Researcher: The target is Drosophila melanogaster RPAC2, a subunit of DNA-directed RNA polymerases I and III.

Target sequence: MGALAELAGDEKNGEGSRTFVFTNEGHTLGNALKTIIARYPEVDFCGYTIPHPTEQKLHFRIQSRRDRAIDILKRGLEDLEGLCDHTIVTFEKEMAEFNAMKVEN

Starting minibinder: SERQQQAQQIIFIFEVIGKNKNSKPFKRFKRVFKKGAKEMGFDKENGIDVDKLSDDEMLEQAKKLALVLKD

Co-folded model of the target and the binder:
Amino acid sequence: MGALAELAGDEKNGEGSRTFVFTNEGHTLGNALKTIIARYPEVDFCGYTIPHPTEQKLHFRIQSRRDRAIDILKRGLEDLEGLCDHTIVTFEKEMAEFNAMKVEN
Amino acid sequence: SERQQQAQQIIFIFEVIGKNKNSKPFKRFKRVFKKGAKEMGFDKENGIDVDKLSDDEMLEQAKKLALVLKD
């Protein structure tokens, strides 16, 4: 994952509304993270843009009236890592199940 | 179909994992894929040597295998 920063000027909106800037990230991270975070009940809005596609910078926006945007982002990144780990485990299990059925036949 | 939608979800997460090829999750993914693909005979069926694949080639073959598993 690339560097993470907050967009300048966001401090007037309270801690529940922030735009984060990820360097060297694009639609893959943007879509994955949006899918996870948008489902949280405390999140009022979640979305992303890539303002300058040649610069490979992802602008990721979170808005919540109940919780700090940085805490929501942290939870989202942790949940994404968990989803990645779970997917690897599921893939391994399905290959083993497929091979077990093939061998028995 | 539901099984094809599950395969697309797995493929999407493989792309996420593959964005950081130096990460522990990606190194684990490589180990898991190589072992599983060899045990299934997937390498022989596709005429490939999984130990010689580049990281990007490995991701593409793993996506293909995910589709086979969900056929």

Modeller: Every structure and effect on binding here is a computational prediction, not a measurement.

Researcher: What do the binder swaps Ile10Met and Met40Leu do?

Modeller: This mutant outperforms the start in silico and becomes the template, the design that further swaps build on. In binder helix 1, Ile10 rests against target Thr87, while the longer methionine also reaches Thr90 and Phe91. In helix 2, Leu40 keeps the contacts with target Met95 and Phe98 and the backbone hydrogen bond to Lys102, and adds Asn99. Broader packing at either site could explain the gain.

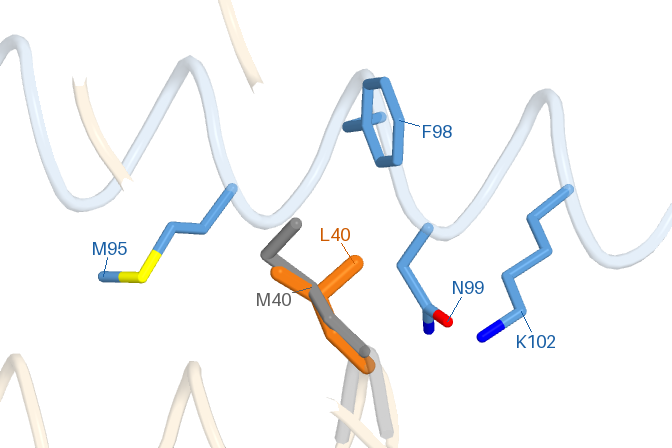
Met40Leu, with the old side chain gray, the new one orange, and target Met95, Phe98, Asn99 and Lys102 blue. Each close-up shows one of several predicted models, with close polar atoms joined by dashes; the description keeps to bonds found in a majority of the models.

Researcher: What about Met10Leu with Phe14Val, both in helix 1?

Modeller: It underperforms the template badly in silico. Met10 and Phe14 both cover target Thr87 and Phe91, and shorter side chains may leave that patch underfilled. The mutant cannot be placed reliably, so its contacts are unknown.

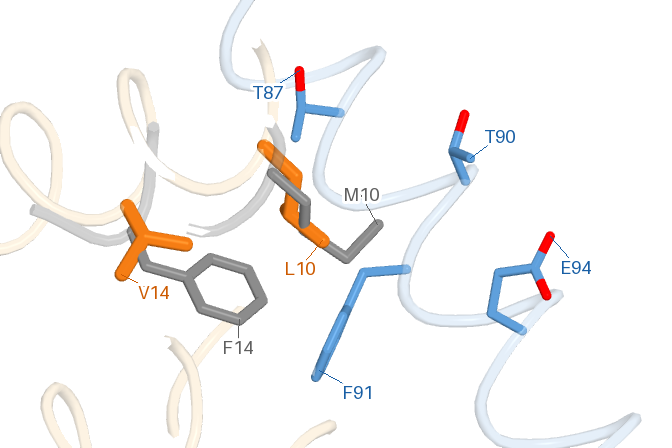
Met10Leu and Phe14Val beside target Thr87, Thr90, Phe91 and Glu94.

Researcher: And Phe33Leu with Ala66Val?

Modeller: They come out level with the template, which stays. Leucine in helix 2 meets target Phe91 as phenylalanine does, and valine in helix 4 firms up a marginal contact with the same ring. Position 33 apparently need not be aromatic.

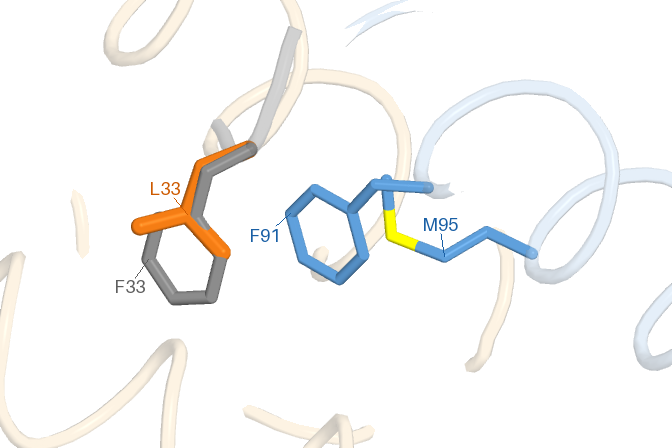
Phe33Leu beside target Phe91 and Met95.

Researcher: How do Phe12Gln and Pro25Gln fare?

Modeller: The pair outperforms the template in silico, and both carry forward. Gln12 largely gives up the ring's packing against target Asn31 and Ala32. In helix 2, where proline only grazes the target, Gln25 hydrogen-bonds to Asp85 and the backbone of Glu81. Those bonds plausibly help, though neither swap is tested alone.

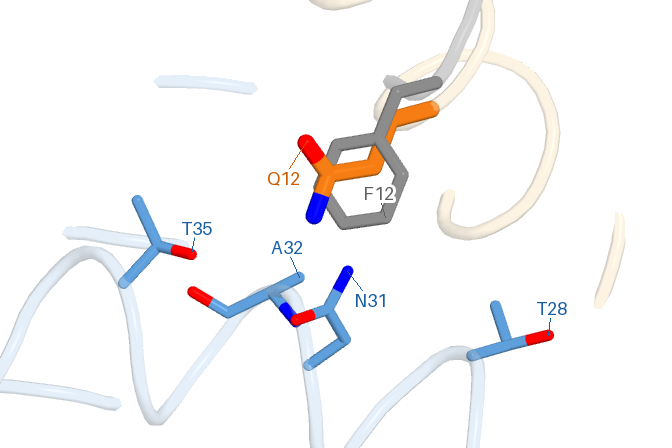
Phe12Gln near target Thr28, Asn31, Ala32 and Thr35.

Researcher: What happens with Phe14Ile and Phe29Leu?

Modeller: The prediction hardly moves, so the template stands. Leu29 in helix 2 preserves contact with target Ile88 and Phe91. Position 14 lets go of target Thr87 and Phe91, and binder Met10 loses Thr87. The contacts don't explain why this costs so little.

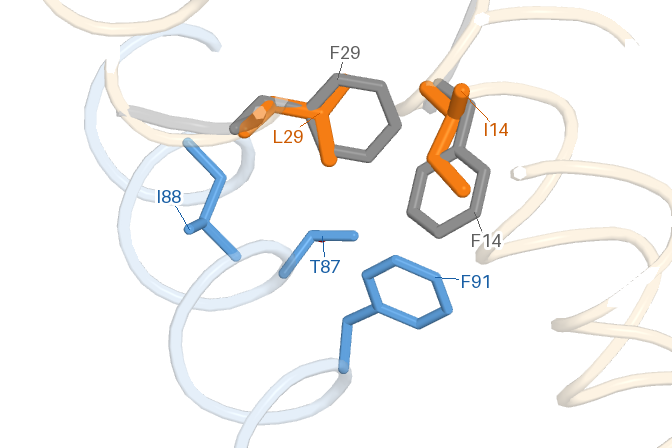
Phe29Leu and Phe14Ile with target Thr87, Ile88 and Phe91.

Researcher: And Met10Tyr with Lys19Tyr, in helix 1?

Modeller: In silico, this mutant underperforms by a wide margin. Tyr10 trades target Thr90 for a hydrogen bond to Glu94, and Tyr19 stays on target Thr28 while bonding to the Asn24 backbone. Binder Ala62, however, loses target Phe91. The bulky rings may disturb the fit more than their bonds repay.

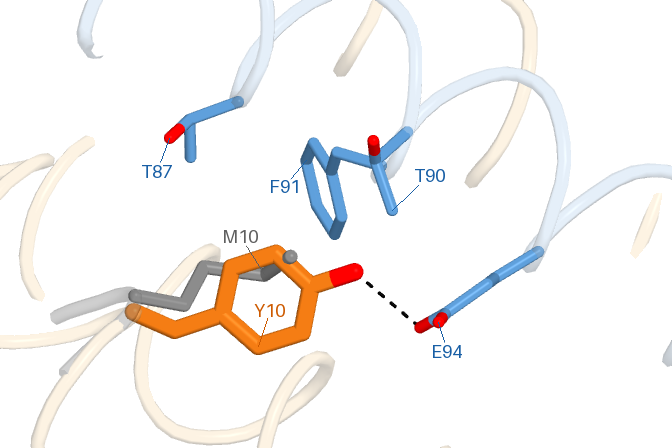
Met10Tyr beside target Thr87, Thr90, Phe91 and Glu94.

Researcher: What of Ile17Tyr with Gly41Gln?

Modeller: It underperforms heavily in silico. Tyr17 keeps isoleucine's partners, target Cys84 and Ile88, and hydrogen-bonds to their backbones, while loop position 41 still only brushes target Lys102. Some contacts appear elsewhere, but binder Phe14, Val16 and Gln25 lose target Thr87, Leu80 and Glu81, respectively. Tyrosine may be too large for this spot on helix 1.

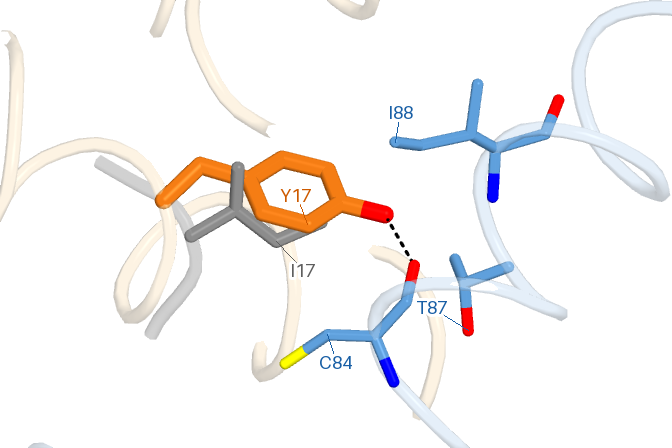
Ile17Tyr with target Cys84, Thr87 and Ile88.

Researcher: How about Glu45Trp with Ala62Leu?

Modeller: The template far outperforms it in silico, and no dependable bound arrangement emerges. Tryptophan in helix 3 cannot make glutamate's salt bridge to target Lys102, and leucine in helix 4 may crowd the place where alanine meets target Phe91. Either could be responsible.

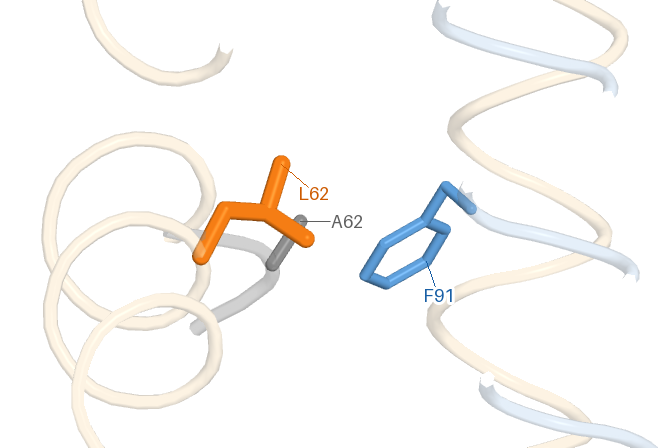
Ala62Leu beside target Phe91.

Researcher: And Phe29Tyr with Leu40Asp?

Modeller: This pair underperforms severely in silico, leaving the binder's placement uncertain. In the template, Phe29 lies against target Ile88 and Phe91, and Leu40 against target Met95 and Phe98. Burying a hydroxyl or a charge on such greasy surfaces is probably costly, since each must shed water.

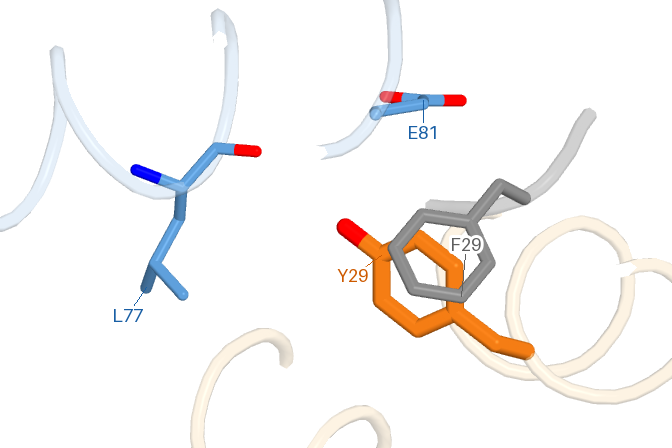
Phe29Tyr near target Leu77 and Glu81, with the old binder overlaid on the new pose.

Researcher: What do Lys19Gln and Glu45Asp do?

Modeller: They probably underperform in silico, and the template is retained. Gln19 touches target Thr28 as lysine does. Asp45 keeps its charge but loses the salt bridge to target Lys102, perhaps for lack of reach. Binder Met10 also loses target Thr87, while binder Asn20 picks up target Met1.

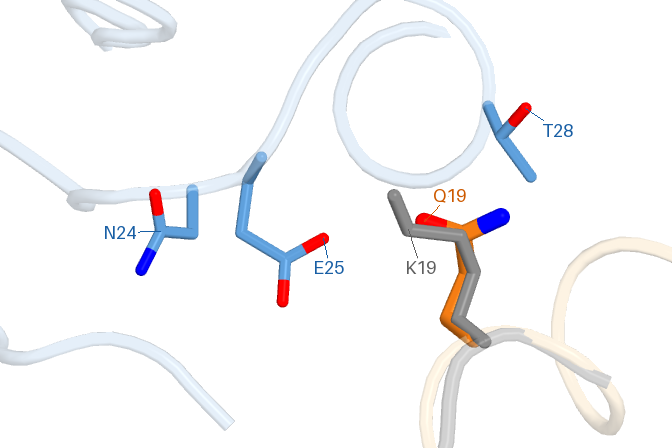
Lys19Gln near target Asn24, Glu25 and Thr28.

Researcher: What about Ile13Gln with Arg28Phe?

Modeller: The mutant greatly underperforms in silico, with no trustworthy pose. In the template, Ile13 in helix 1 nestles among target Leu83, Cys84 and Thr87, and Arg28 in helix 2 forms a salt bridge with target Asp85. One swap makes a nonpolar contact polar and the other removes a charge pair, so both are suspects.

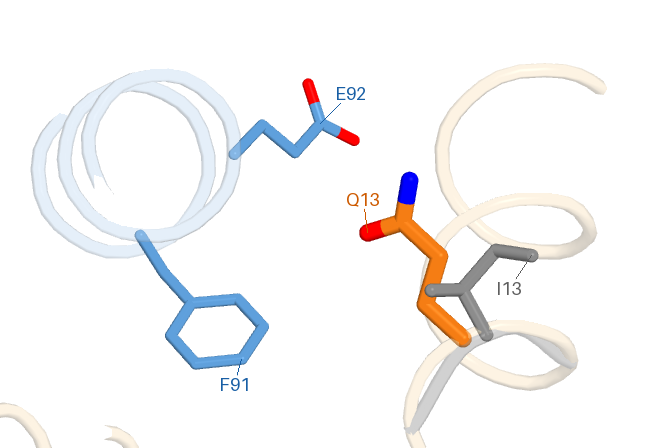
Ile13Gln near target Phe91 and Glu92, with the old binder superimposed on the new pose.

Researcher: And Glu15Asn with Val32Gly?

Modeller: It roughly ties with the template and is set aside. Position 15 skims target Thr28 either way. Glycine in helix 2 gives up valine's packing against target Ile88 and Glu92, and binder Lys19 leaves Thr28. A new salt bridge from binder Arg28 to Glu92 may compensate.

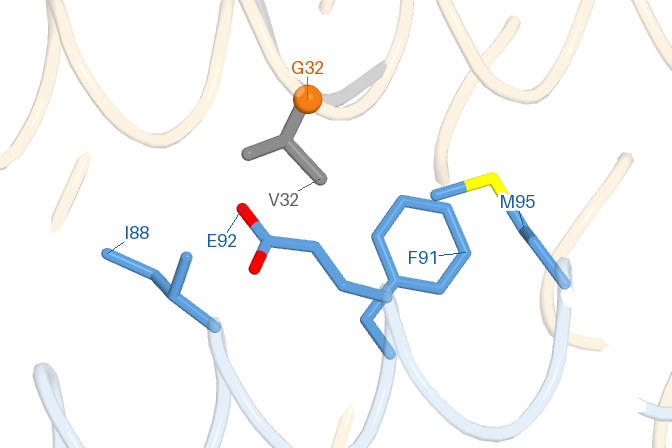
Val32Gly with target Ile88, Phe91, Glu92 and Met95.

Researcher: How do Lys19Leu and Asp71Gln fare?

Modeller: Together they outperform the template in silico, and this mutant replaces it. Leu19 keeps lysine's contact with target Thr28 and adds Leu29, a natural partner for a nonpolar side chain. Position 71, the binder's last residue, has no stable contact before or after. That suggests leucine matters more, though removing the aspartate's charge could contribute.

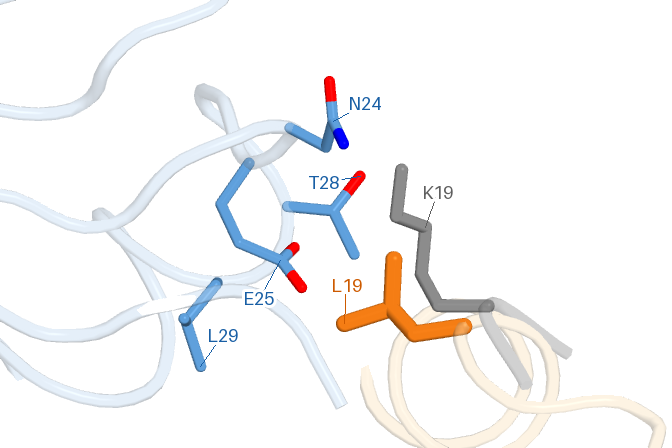
Lys19Leu near target Asn24, Glu25, Thr28 and Leu29.

Researcher: What happens with Met10Gln and Ala62Met?

Modeller: Little changes in silico, so neither is kept. Gln10 exchanges packing on target Thr87, Thr90 and Phe91 for a hydrogen bond to Glu94, and Met62 has less contact with target Phe91 than alanine does. The polar bond may offset the lost packing.

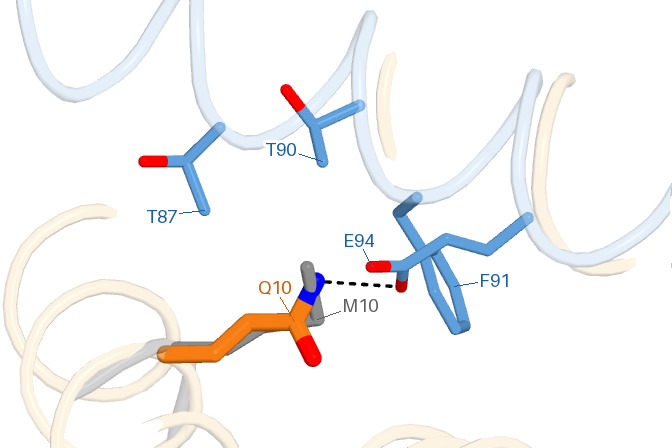
Met10Gln beside target Thr87, Thr90, Phe91 and Glu94.

Researcher: And Phe29Leu with Leu40Phe?

Modeller: It performs on a par with the template, which stays. Both positions keep their partners, so the surface at target Met95, Phe98 and Asn99 seems to have room for a ring. The salt bridges to target Asp85 and Lys102 disappear without an evident net cost.

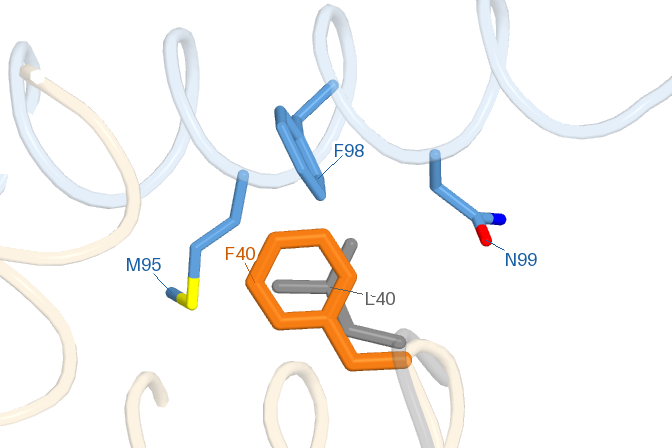
Leu40Phe with target Met95, Phe98 and Asn99.

Researcher: What of Gln12Tyr with Glu39Ser?

Modeller: The result is about even, and the template holds. The old residues scarcely reach the target, whereas Tyr12 hydrogen-bonds to the backbones of target Thr28 and Ala32, and Ser39 in helix 2 to target Asn99. Losses may cancel these gains: binder Arg28 leaves target Ile88, and binder Glu45 loses its salt bridge.

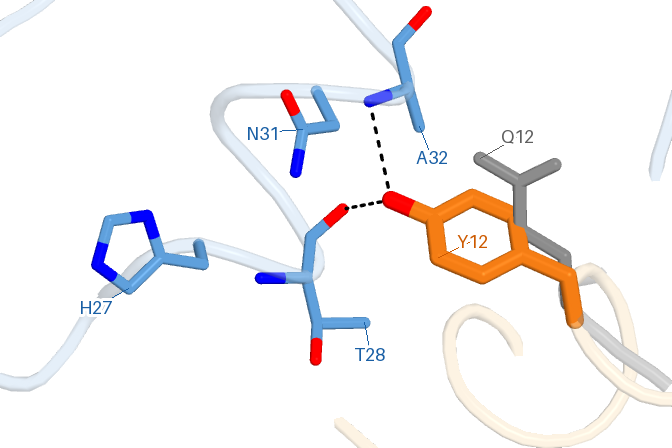
Gln12Tyr near target His27, Thr28, Asn31 and Ala32.

Researcher: How about Phe33Tyr with Glu39Phe?

Modeller: They make no clear difference and are not carried forward. Tyr33 stays against target Phe91, Phe39 settles onto target Asn99, and binder Phe42 gains target Phe98. Binder Arg28 loses its bridge to target Asp85, possibly balancing the extra packing.

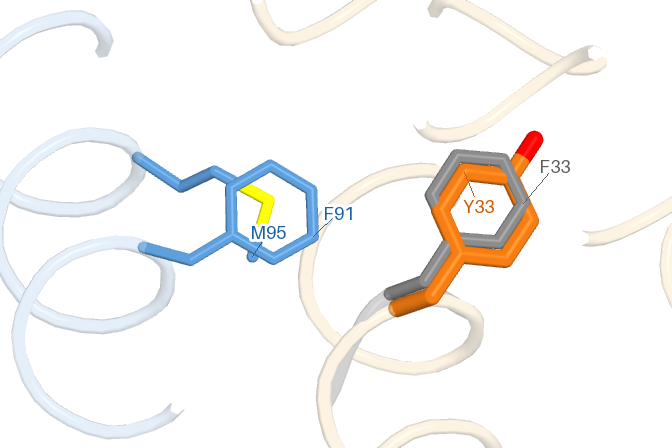
Phe33Tyr beside target Phe91 and Met95.

Researcher: And Phe29Leu with Leu40Ala?

Modeller: This mutant about matches the template in silico and does not replace it. Leu29 again holds target Ile88 and Phe91. Ala40 loses target Met95 and Asn99 but retains Phe98 and the backbone bond to Lys102. The salt bridges to target Asp85 and Lys102 drop out, while binder Gln25 and Val32 gain packing. Size at position 40 seems flexible, at least alongside Leu29.

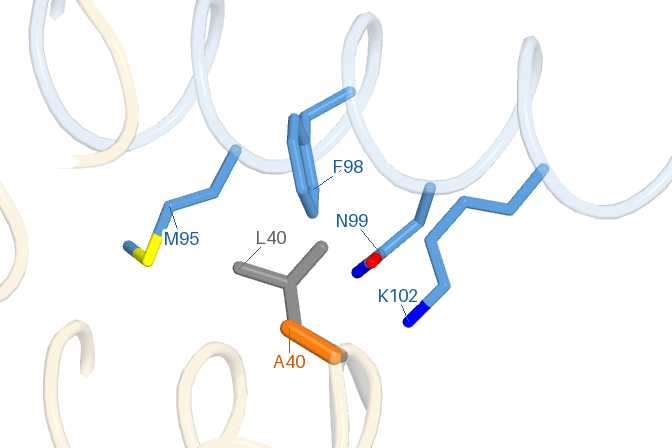
Leu40Ala with target Met95, Phe98, Asn99 and Lys102.

Researcher: Which design is best overall?

Modeller: The template carrying Ile10Met, Phe12Gln, Lys19Leu, Pro25Gln, Met40Leu and Asp71Gln. It far outperforms the start in silico, with a confidently predicted interface.

Final sequence: SERQQQAQQMIQIFEVIGLNKNSKQFKRFKRVFKKGAKELGFDKENGIDVDKLSDDEMLEQAKKLALVLKQ

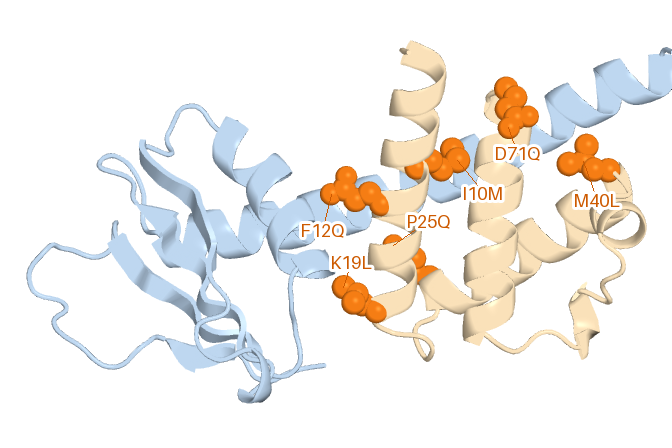
The final complex, with the target pale blue, the binder pale orange and side chains that differ from the start as orange spheres.

Researcher: What does this target want from a binder?

Modeller: The predictions favor nonpolar cover along the target helix from Leu80 to Phe98, especially around Phe91. Binder Met10, Ile13, Phe14, Val16, Ile17, Phe29, Phe33, Leu40, Ala62, Leu65 and Leu69 supply it, and Leu19 extends it to target Thr28 and Leu29. Polar partners line the edges: binder Gln25 and Arg28 for target Asp85, binder Glu45 for target Lys102, and binder Lys70 for target Glu94.

They tolerate leucine at binder positions 29 and 33, small or large nonpolar residues at 40, and the loss of some salt bridges. They disfavor mutants with tyrosines at 10 and 19 or at 17, shorter side chains at both 10 and 14, glutamine at 13, aspartate at 40, or added bulk at both 45 and 62. Each warning rests on paired swaps, so a partner swap may share the blame.